# Fitting an antibody to a Salmonella fimbrial chaperone

The starting design is an antibody Fv that meets a periplasmic fimbrial chaperone from Salmonella enterica with both its heavy and light chains. All structures and outcomes here are computed, and none is an experimental measurement.

The target sequence is: MDKTHPWQTKLTLTYQSDGVIFDNPTPFYLVISNAGSKENETASGFKNLLIAPREKVTSPIKGASLGSSPVVGYVDDYGGHRLLVFTCSGNTCKVNEEKTRDAEKKANK

The starting design is: VH: QVQLVQSGSELKKPGASVKVSCKASEYALAGPAINWVKQAPGQGFEWMGWIKTDTGKPTYAQGFTGRFVFSLDTSVSTAYLQISSLKAEDTATYYCANSAALIIVYWGQGTTVTVSS VL: DVVMTQTPPSLPVNPGEPASISCRSSQSLLNSFGDNLLHWYLQKPGQSPQLLIYKASNQVSGVPDRFSGSGSGTDFTLKISWVEAEDVGVYFCSQTLKKPFTFGGGTKLEIK

Numbering runs sequentially along each chain, without an antibody numbering scheme.

The heavy chain's third binding loop, CDR-H3, lies across the site. Heavy A100 and V105 rest on target Y29, heavy A101 on target V31 and V75, and heavy L102 on target Y78 and G79. Nearby, heavy P32 meets target D77, while heavy V2 and Y27 cover target P27, P53 and R54.

Light F33 lies along target G79, G80 and H81, and light D35 hydrogen-bonds to that histidine. Light Y54 and N58 face the stretch from target N48 to L50. Each mutant is made from, and compared with, the best design so far.

## CDR-H3 and its neighbours

What happens with heavy P32V + L102G? The mutant comes out far behind in the prediction. Valine still meets target D77, but glycine gives up the leucine's hold on target Y78 and G79, and heavy Y106 newly leans on target Y29. Lost packing and a floppier loop are plausible causes, though replacing the rigid proline may also matter.

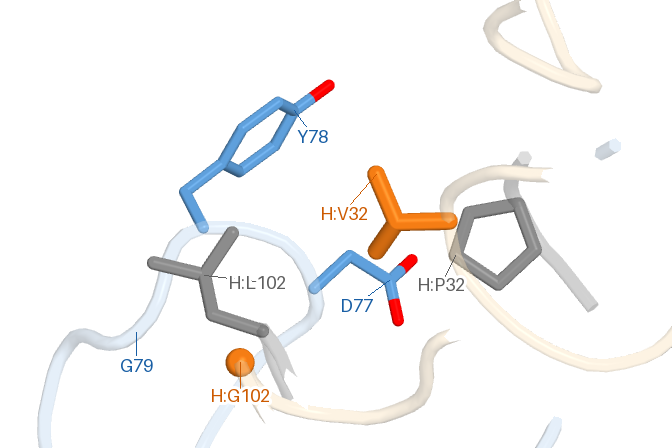
Heavy P32V + L102G near target D77, Y78 and G79, with old side chains in gray, new ones in orange and target residues in blue. Only one of the repeated predictions is pictured each time, with dashes for its possible hydrogen bonds; the text counts only contacts that most of the models share.

How does heavy I103S fare? Predicted binding is much weaker. The isoleucine only grazes target V31, yet with a small polar serine there the antibody has no reliable placement on the target. So light a contact hardly explains the result, and the isoleucine may instead support the shape of CDR-H3.

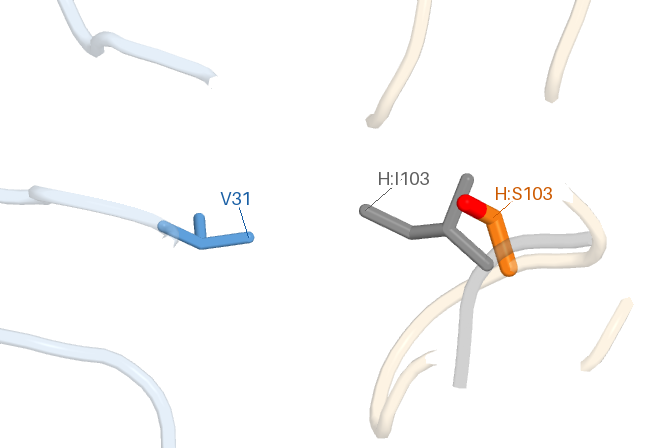
Heavy I103S beside target V31, overlaid on the earlier design's pose.

What about heavy D54G + light F33L? This pair comes out behind in the prediction. Heavy position 54, in CDR-H2, makes no lasting contact in either form. The light-chain leucine keeps only target G80, where phenylalanine also reached G79 and H81. A flat ring probably covers this glycine-rich stretch better, although the heavy change could contribute indirectly.

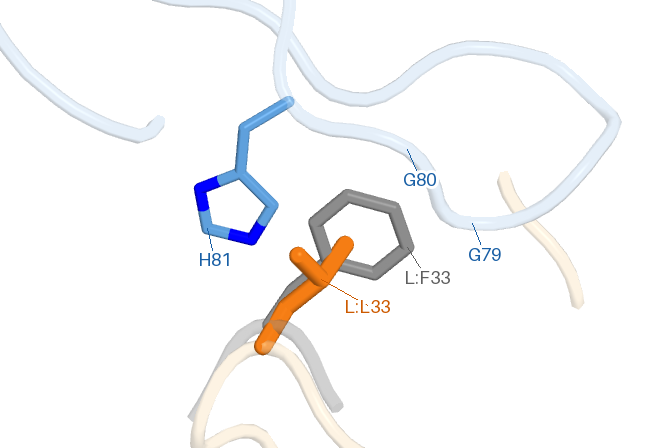
Light F33L with target G79, G80 and H81.

What does heavy I103W do? It leaves predicted binding far weaker. The isoleucine's faint contact with target V31 gives way to a complex that cannot be modelled with confidence. Since both serine and tryptophan fare badly, this position seems to need a hydrophobic side chain of about isoleucine's size and shape.

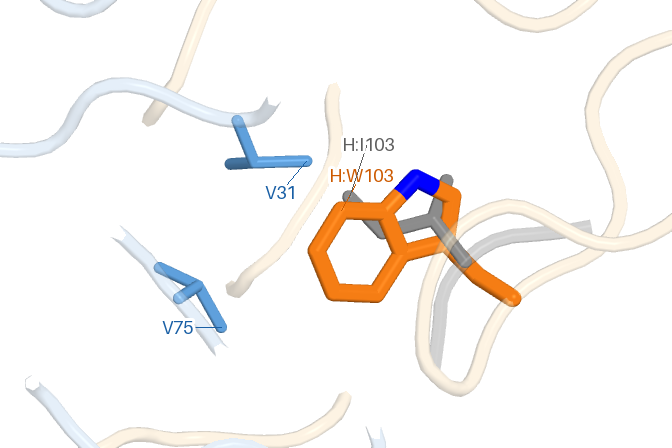
Heavy I103W near target V31 and V75.

## Around target Y29 and L50

Where does heavy N98S + light Y54R land? Far behind in the prediction, with no dependable binding arrangement. Heavy N98 only brushes target Y29, but light Y54, a framework residue, packs against target N48 and L50 and hydrogen-bonds to N48 and the backbone of L49 and L50. Flexible, charged arginine seems a poor substitute for that ring, though the two changes cannot be separated.

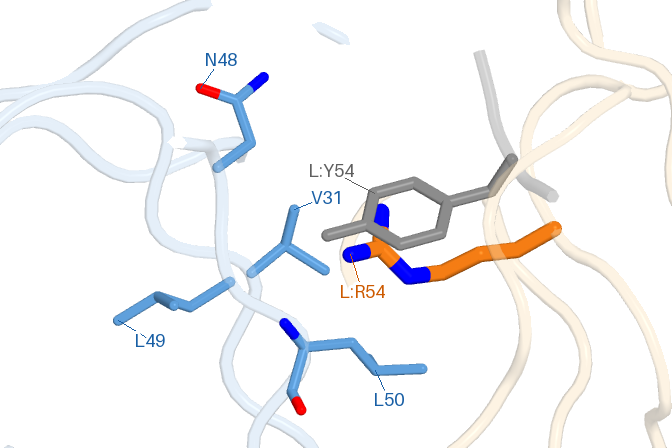
Light Y54R among target V31, N48, L49 and L50.

Does heavy L102M make a difference? Predicted binding stays about the same. Methionine holds on to target Y78 while losing the leucine's contact with G79, which suggests that hydrophobic packing against the tyrosine is the more important job. Leucine stays in the design.

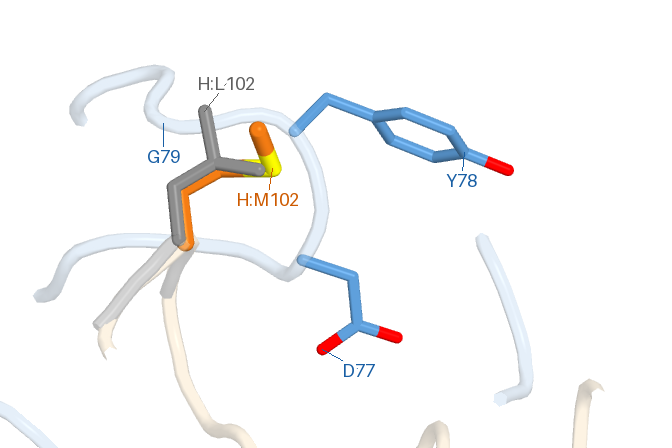
Heavy L102M beside target D77, Y78 and G79.

And heavy A100G? The prediction puts it far behind, and its position on the target becomes uncertain. Alanine presses its methyl group against target Y29. Glycine removes that group and gives the backbone more freedom, and either effect could unsettle CDR-H3.

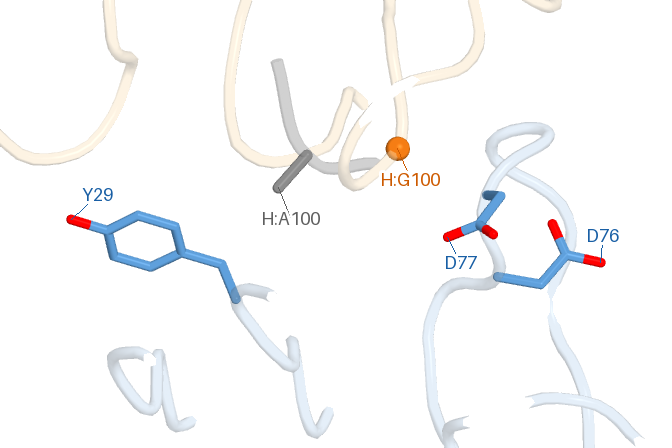
Heavy A100G near target Y29, D76 and D77.

What comes of heavy G31D? It finishes roughly level in the prediction and is not kept. The glycine skims target F28, the aspartate skims both F28 and Y29, and heavy A30 now rests on F28. The new charge finds no evident partner, so this part of CDR-H1 seems to tolerate it without benefiting.

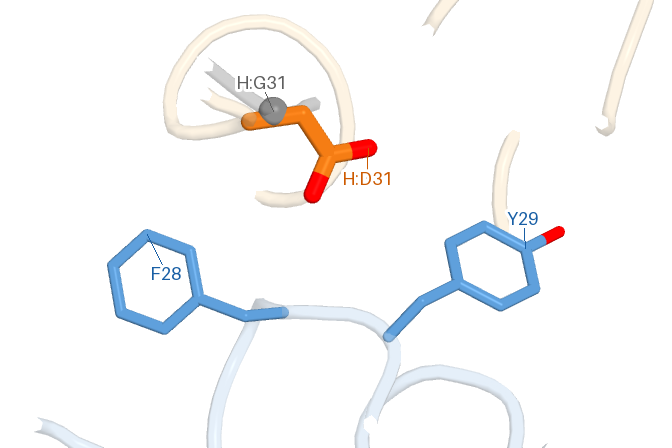
Heavy G31D next to target F28 and Y29.

How about heavy Y106N + light Y54K? Predicted binding drops sharply, and no trustworthy pose emerges. Heavy Y106 has only a glancing contact with target Y29, whereas light Y54 is closely engaged with target N48 to L50. Lysine, like arginine, brings a positive charge up to a leucine-bearing surface, but losing the heavy-chain ring could be costly too.

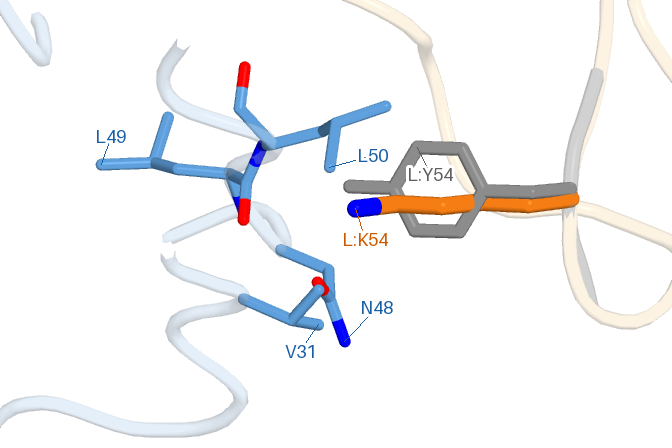
Light Y54K with target V31, N48, L49 and L50, overlaid on the earlier design's pose.

## The light chain's aromatic contacts

What is the effect of light F33Y? It comes out ahead in the prediction and becomes the best design so far. Tyrosine covers target G79, G80 and H81, just as phenylalanine does. The added hydroxyl may suit a partly exposed spot beside polar backbone, but no new hydrogen bond appears to account for the gain.

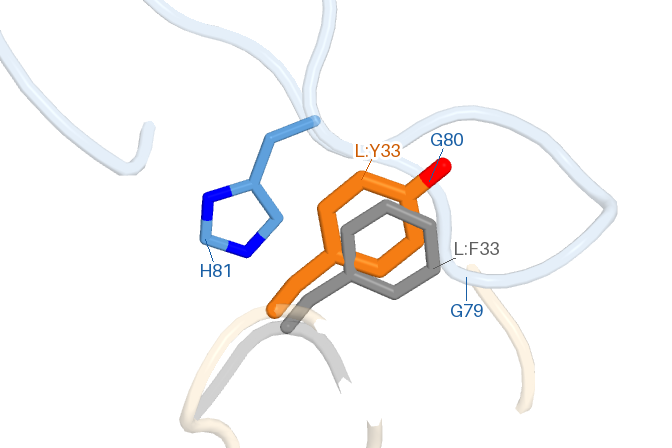
Light F33Y along target G79, G80 and H81.

How does heavy A100N + light Y54G compare? Its predicted binding is much weaker, and the antibody no longer settles into a clear position. A larger, polar side chain replaces the methyl against target Y29, while glycine removes the ring lying on target N48 and L50. Either could be enough to disrupt the fit.

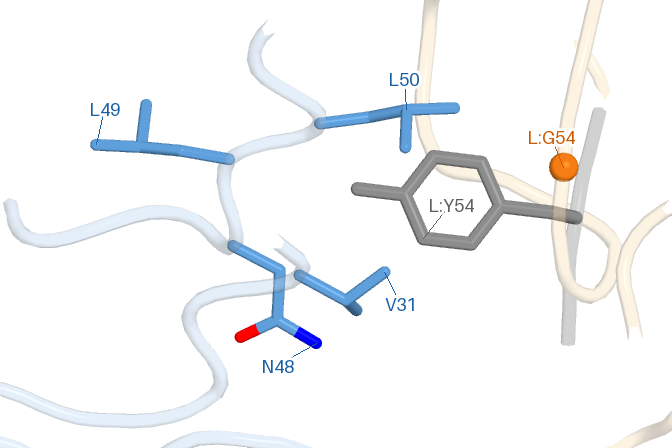
Light Y54G near target V31, N48, L49 and L50.

What about light D35L + Y54F? The mutant falls behind in the prediction. Leucine trades the aspartate's hydrogen bond to target H81 for packing on target V75. Phenylalanine keeps target N48 and L50 and adds V31 and L49, while light N31 gains a hydrogen bond to the backbone of target G79. Broader packing apparently does not repay the loss of the carboxylate, the tyrosine hydroxyl or both.

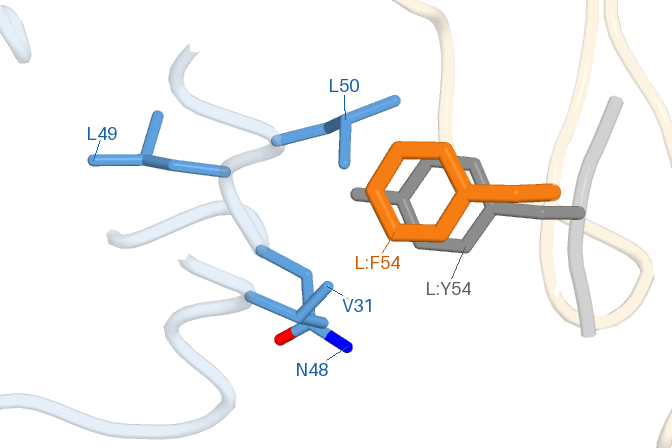
Light Y54F among target V31, N48, L49 and L50.

## The rim and centre of the interface

Do heavy L29F + light F101Y change anything? Predicted binding is stronger, and both are carried forward alongside light Y33. Neither position, in CDR-H1 and CDR-L3 respectively, has a persistent target contact before or after. Heavy A30 does begin to pack against target Y29, so the neighbouring phenylalanine may reposition CDR-H1, but neither change can be credited alone.

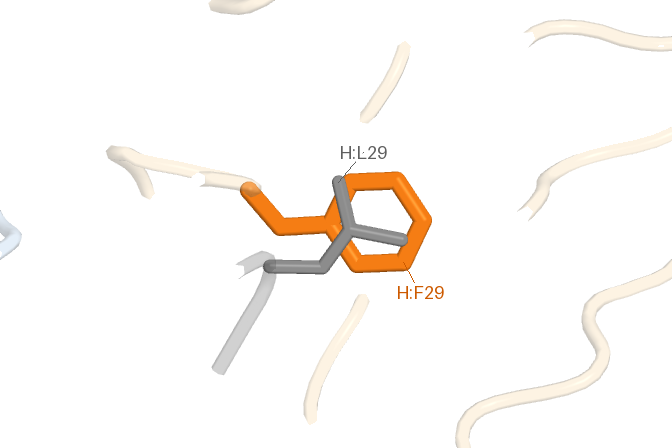
Heavy L29F, with no target residue close enough to be drawn.

Where does heavy A100S + light N58F end up? Behind the best design so far in the prediction. Serine swaps the alanine's packing on target Y29 for a hydrogen bond to its backbone, and phenylalanine meets target N48 as the asparagine did. Heavy A30 loses target Y29, and heavy V105 loses a contact it had acquired with target L50. The new bond may not make up for that packing, though the light change could share the blame.

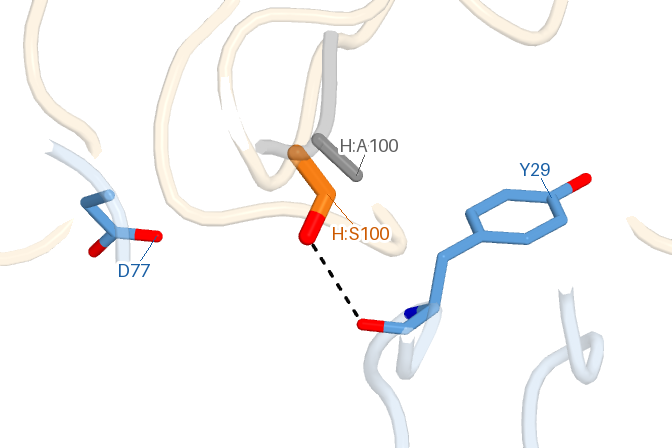
Heavy A100S beside target Y29 and D77.

What follows from heavy L102V + light V60Y? Predicted binding is weaker. The shorter valine only skims target D77, Y78 and G79, and heavy A101 loses target V31. In CDR-L2, tyrosine turns a marginal contact with target L50 into real packing. Heavy A100 and I103 also reach that leucine, and light K55 hydrogen-bonds to target N48. The antibody seems to shift toward target L50 at the expense of more useful contacts.

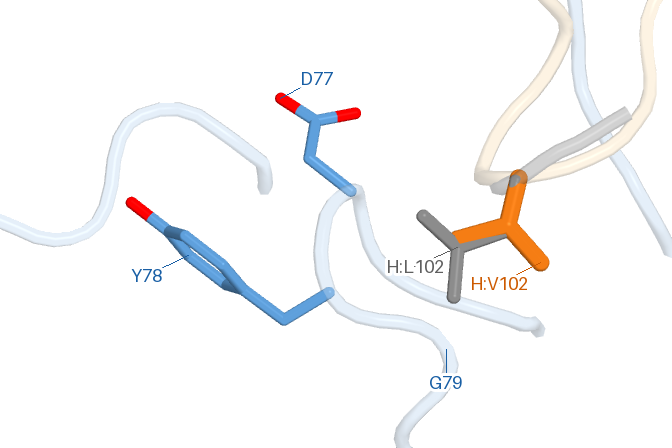
Heavy L102V near target D77, Y78 and G79.

How does heavy A28G + light K55S turn out? It comes out ahead in the prediction, and both changes join the best design so far. Heavy position 28 has no regular target contact either way. The light-chain lysine brushes target V31, N48 and V75, while serine stays clear. Removing a long, charged side chain from beside two valines may help, as may a more flexible CDR-H1, but no new contact explains the result.

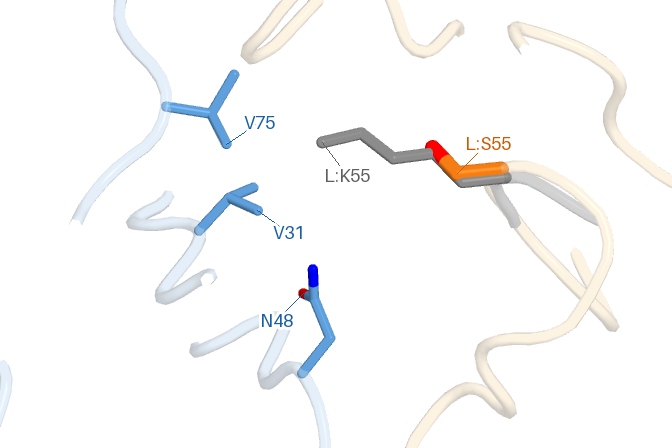
Light K55S near target V31, N48 and V75.

What happens with heavy A101H + light Y33L? The prediction places it far behind, without a credible pose. Histidine probably crowds the spot where alanine fits against target V31 and V75, while leucine removes the ring covering target G79 to H81. The earlier mutant with leucine at light position 33 still docked, which casts suspicion on the histidine without isolating it.

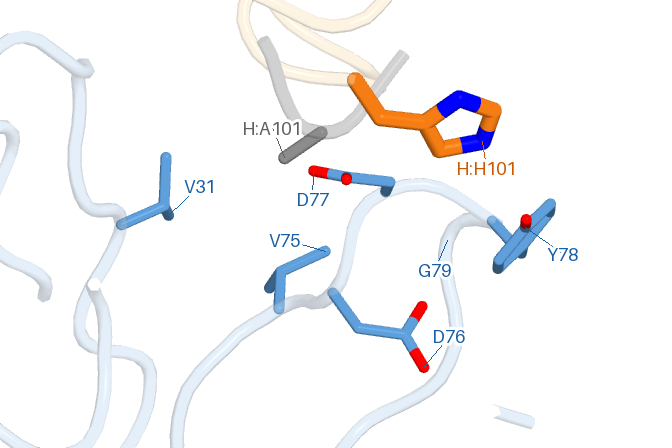
Heavy A101H amid target V31, V75 and D76 to G79.

## The whole interface

The best design overall carries heavy A28G + L29F and light F33Y + K55S + F101Y. It comes out far ahead of the starting design in the prediction, with a confidently modelled interface.

Its sequence is: VH: QVQLVQSGSELKKPGASVKVSCKASEYGFAGPAINWVKQAPGQGFEWMGWIKTDTGKPTYAQGFTGRFVFSLDTSVSTAYLQISSLKAEDTATYYCANSAALIIVYWGQGTTVTVSS VL: DVVMTQTPPSLPVNPGEPASISCRSSQSLLNSYGDNLLHWYLQKPGQSPQLLIYSASNQVSGVPDRFSGSGSGTDFTLKISWVEAEDVGVYFCSQTLKKPYTFGGGTKLEIK

CDR-H3 is unchanged. Heavy A30 now packs against target Y29 and forms a backbone-to-backbone hydrogen bond with it, and heavy V2 reaches that tyrosine too.

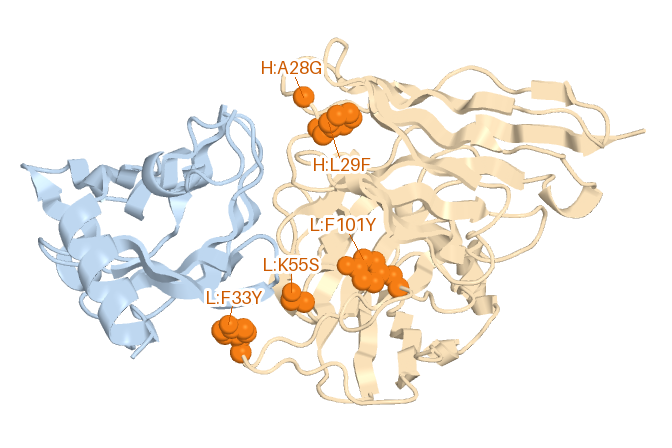
The final complex, with the target in pale blue, the antibody in pale orange and side chains that differ from the start as orange spheres.

## What this target wants

At the centre, the predictions favor a closely fitted, hydrophobic CDR-H3: alanine at heavy 100 against target Y29, alanine at heavy 101 against target V31 and V75, and leucine or methionine at heavy 102 to reach target Y78. They also favor isoleucine at heavy 103, despite its minimal contact.

On the light chain, they favor a ring at position 33, preferably tyrosine, over target G79 to H81. The preferred designs keep light D35 bonded to target H81 and light Y54 against target N48 to L50, although those two were only changed in pairs. Heavy G28 and F29 and light S55 and Y101 are likewise supported only in pairs, and appear to act indirectly.

The predictions argue against glycine at heavy 100 and against serine or tryptophan at heavy 103. With less certainty, they discourage polar or bulky side chains at heavy 100 and 101, shortening heavy 102, and replacing light Y54 with glycine or a positive charge. Extra contacts around target L50 are not favored when they cost the central fit.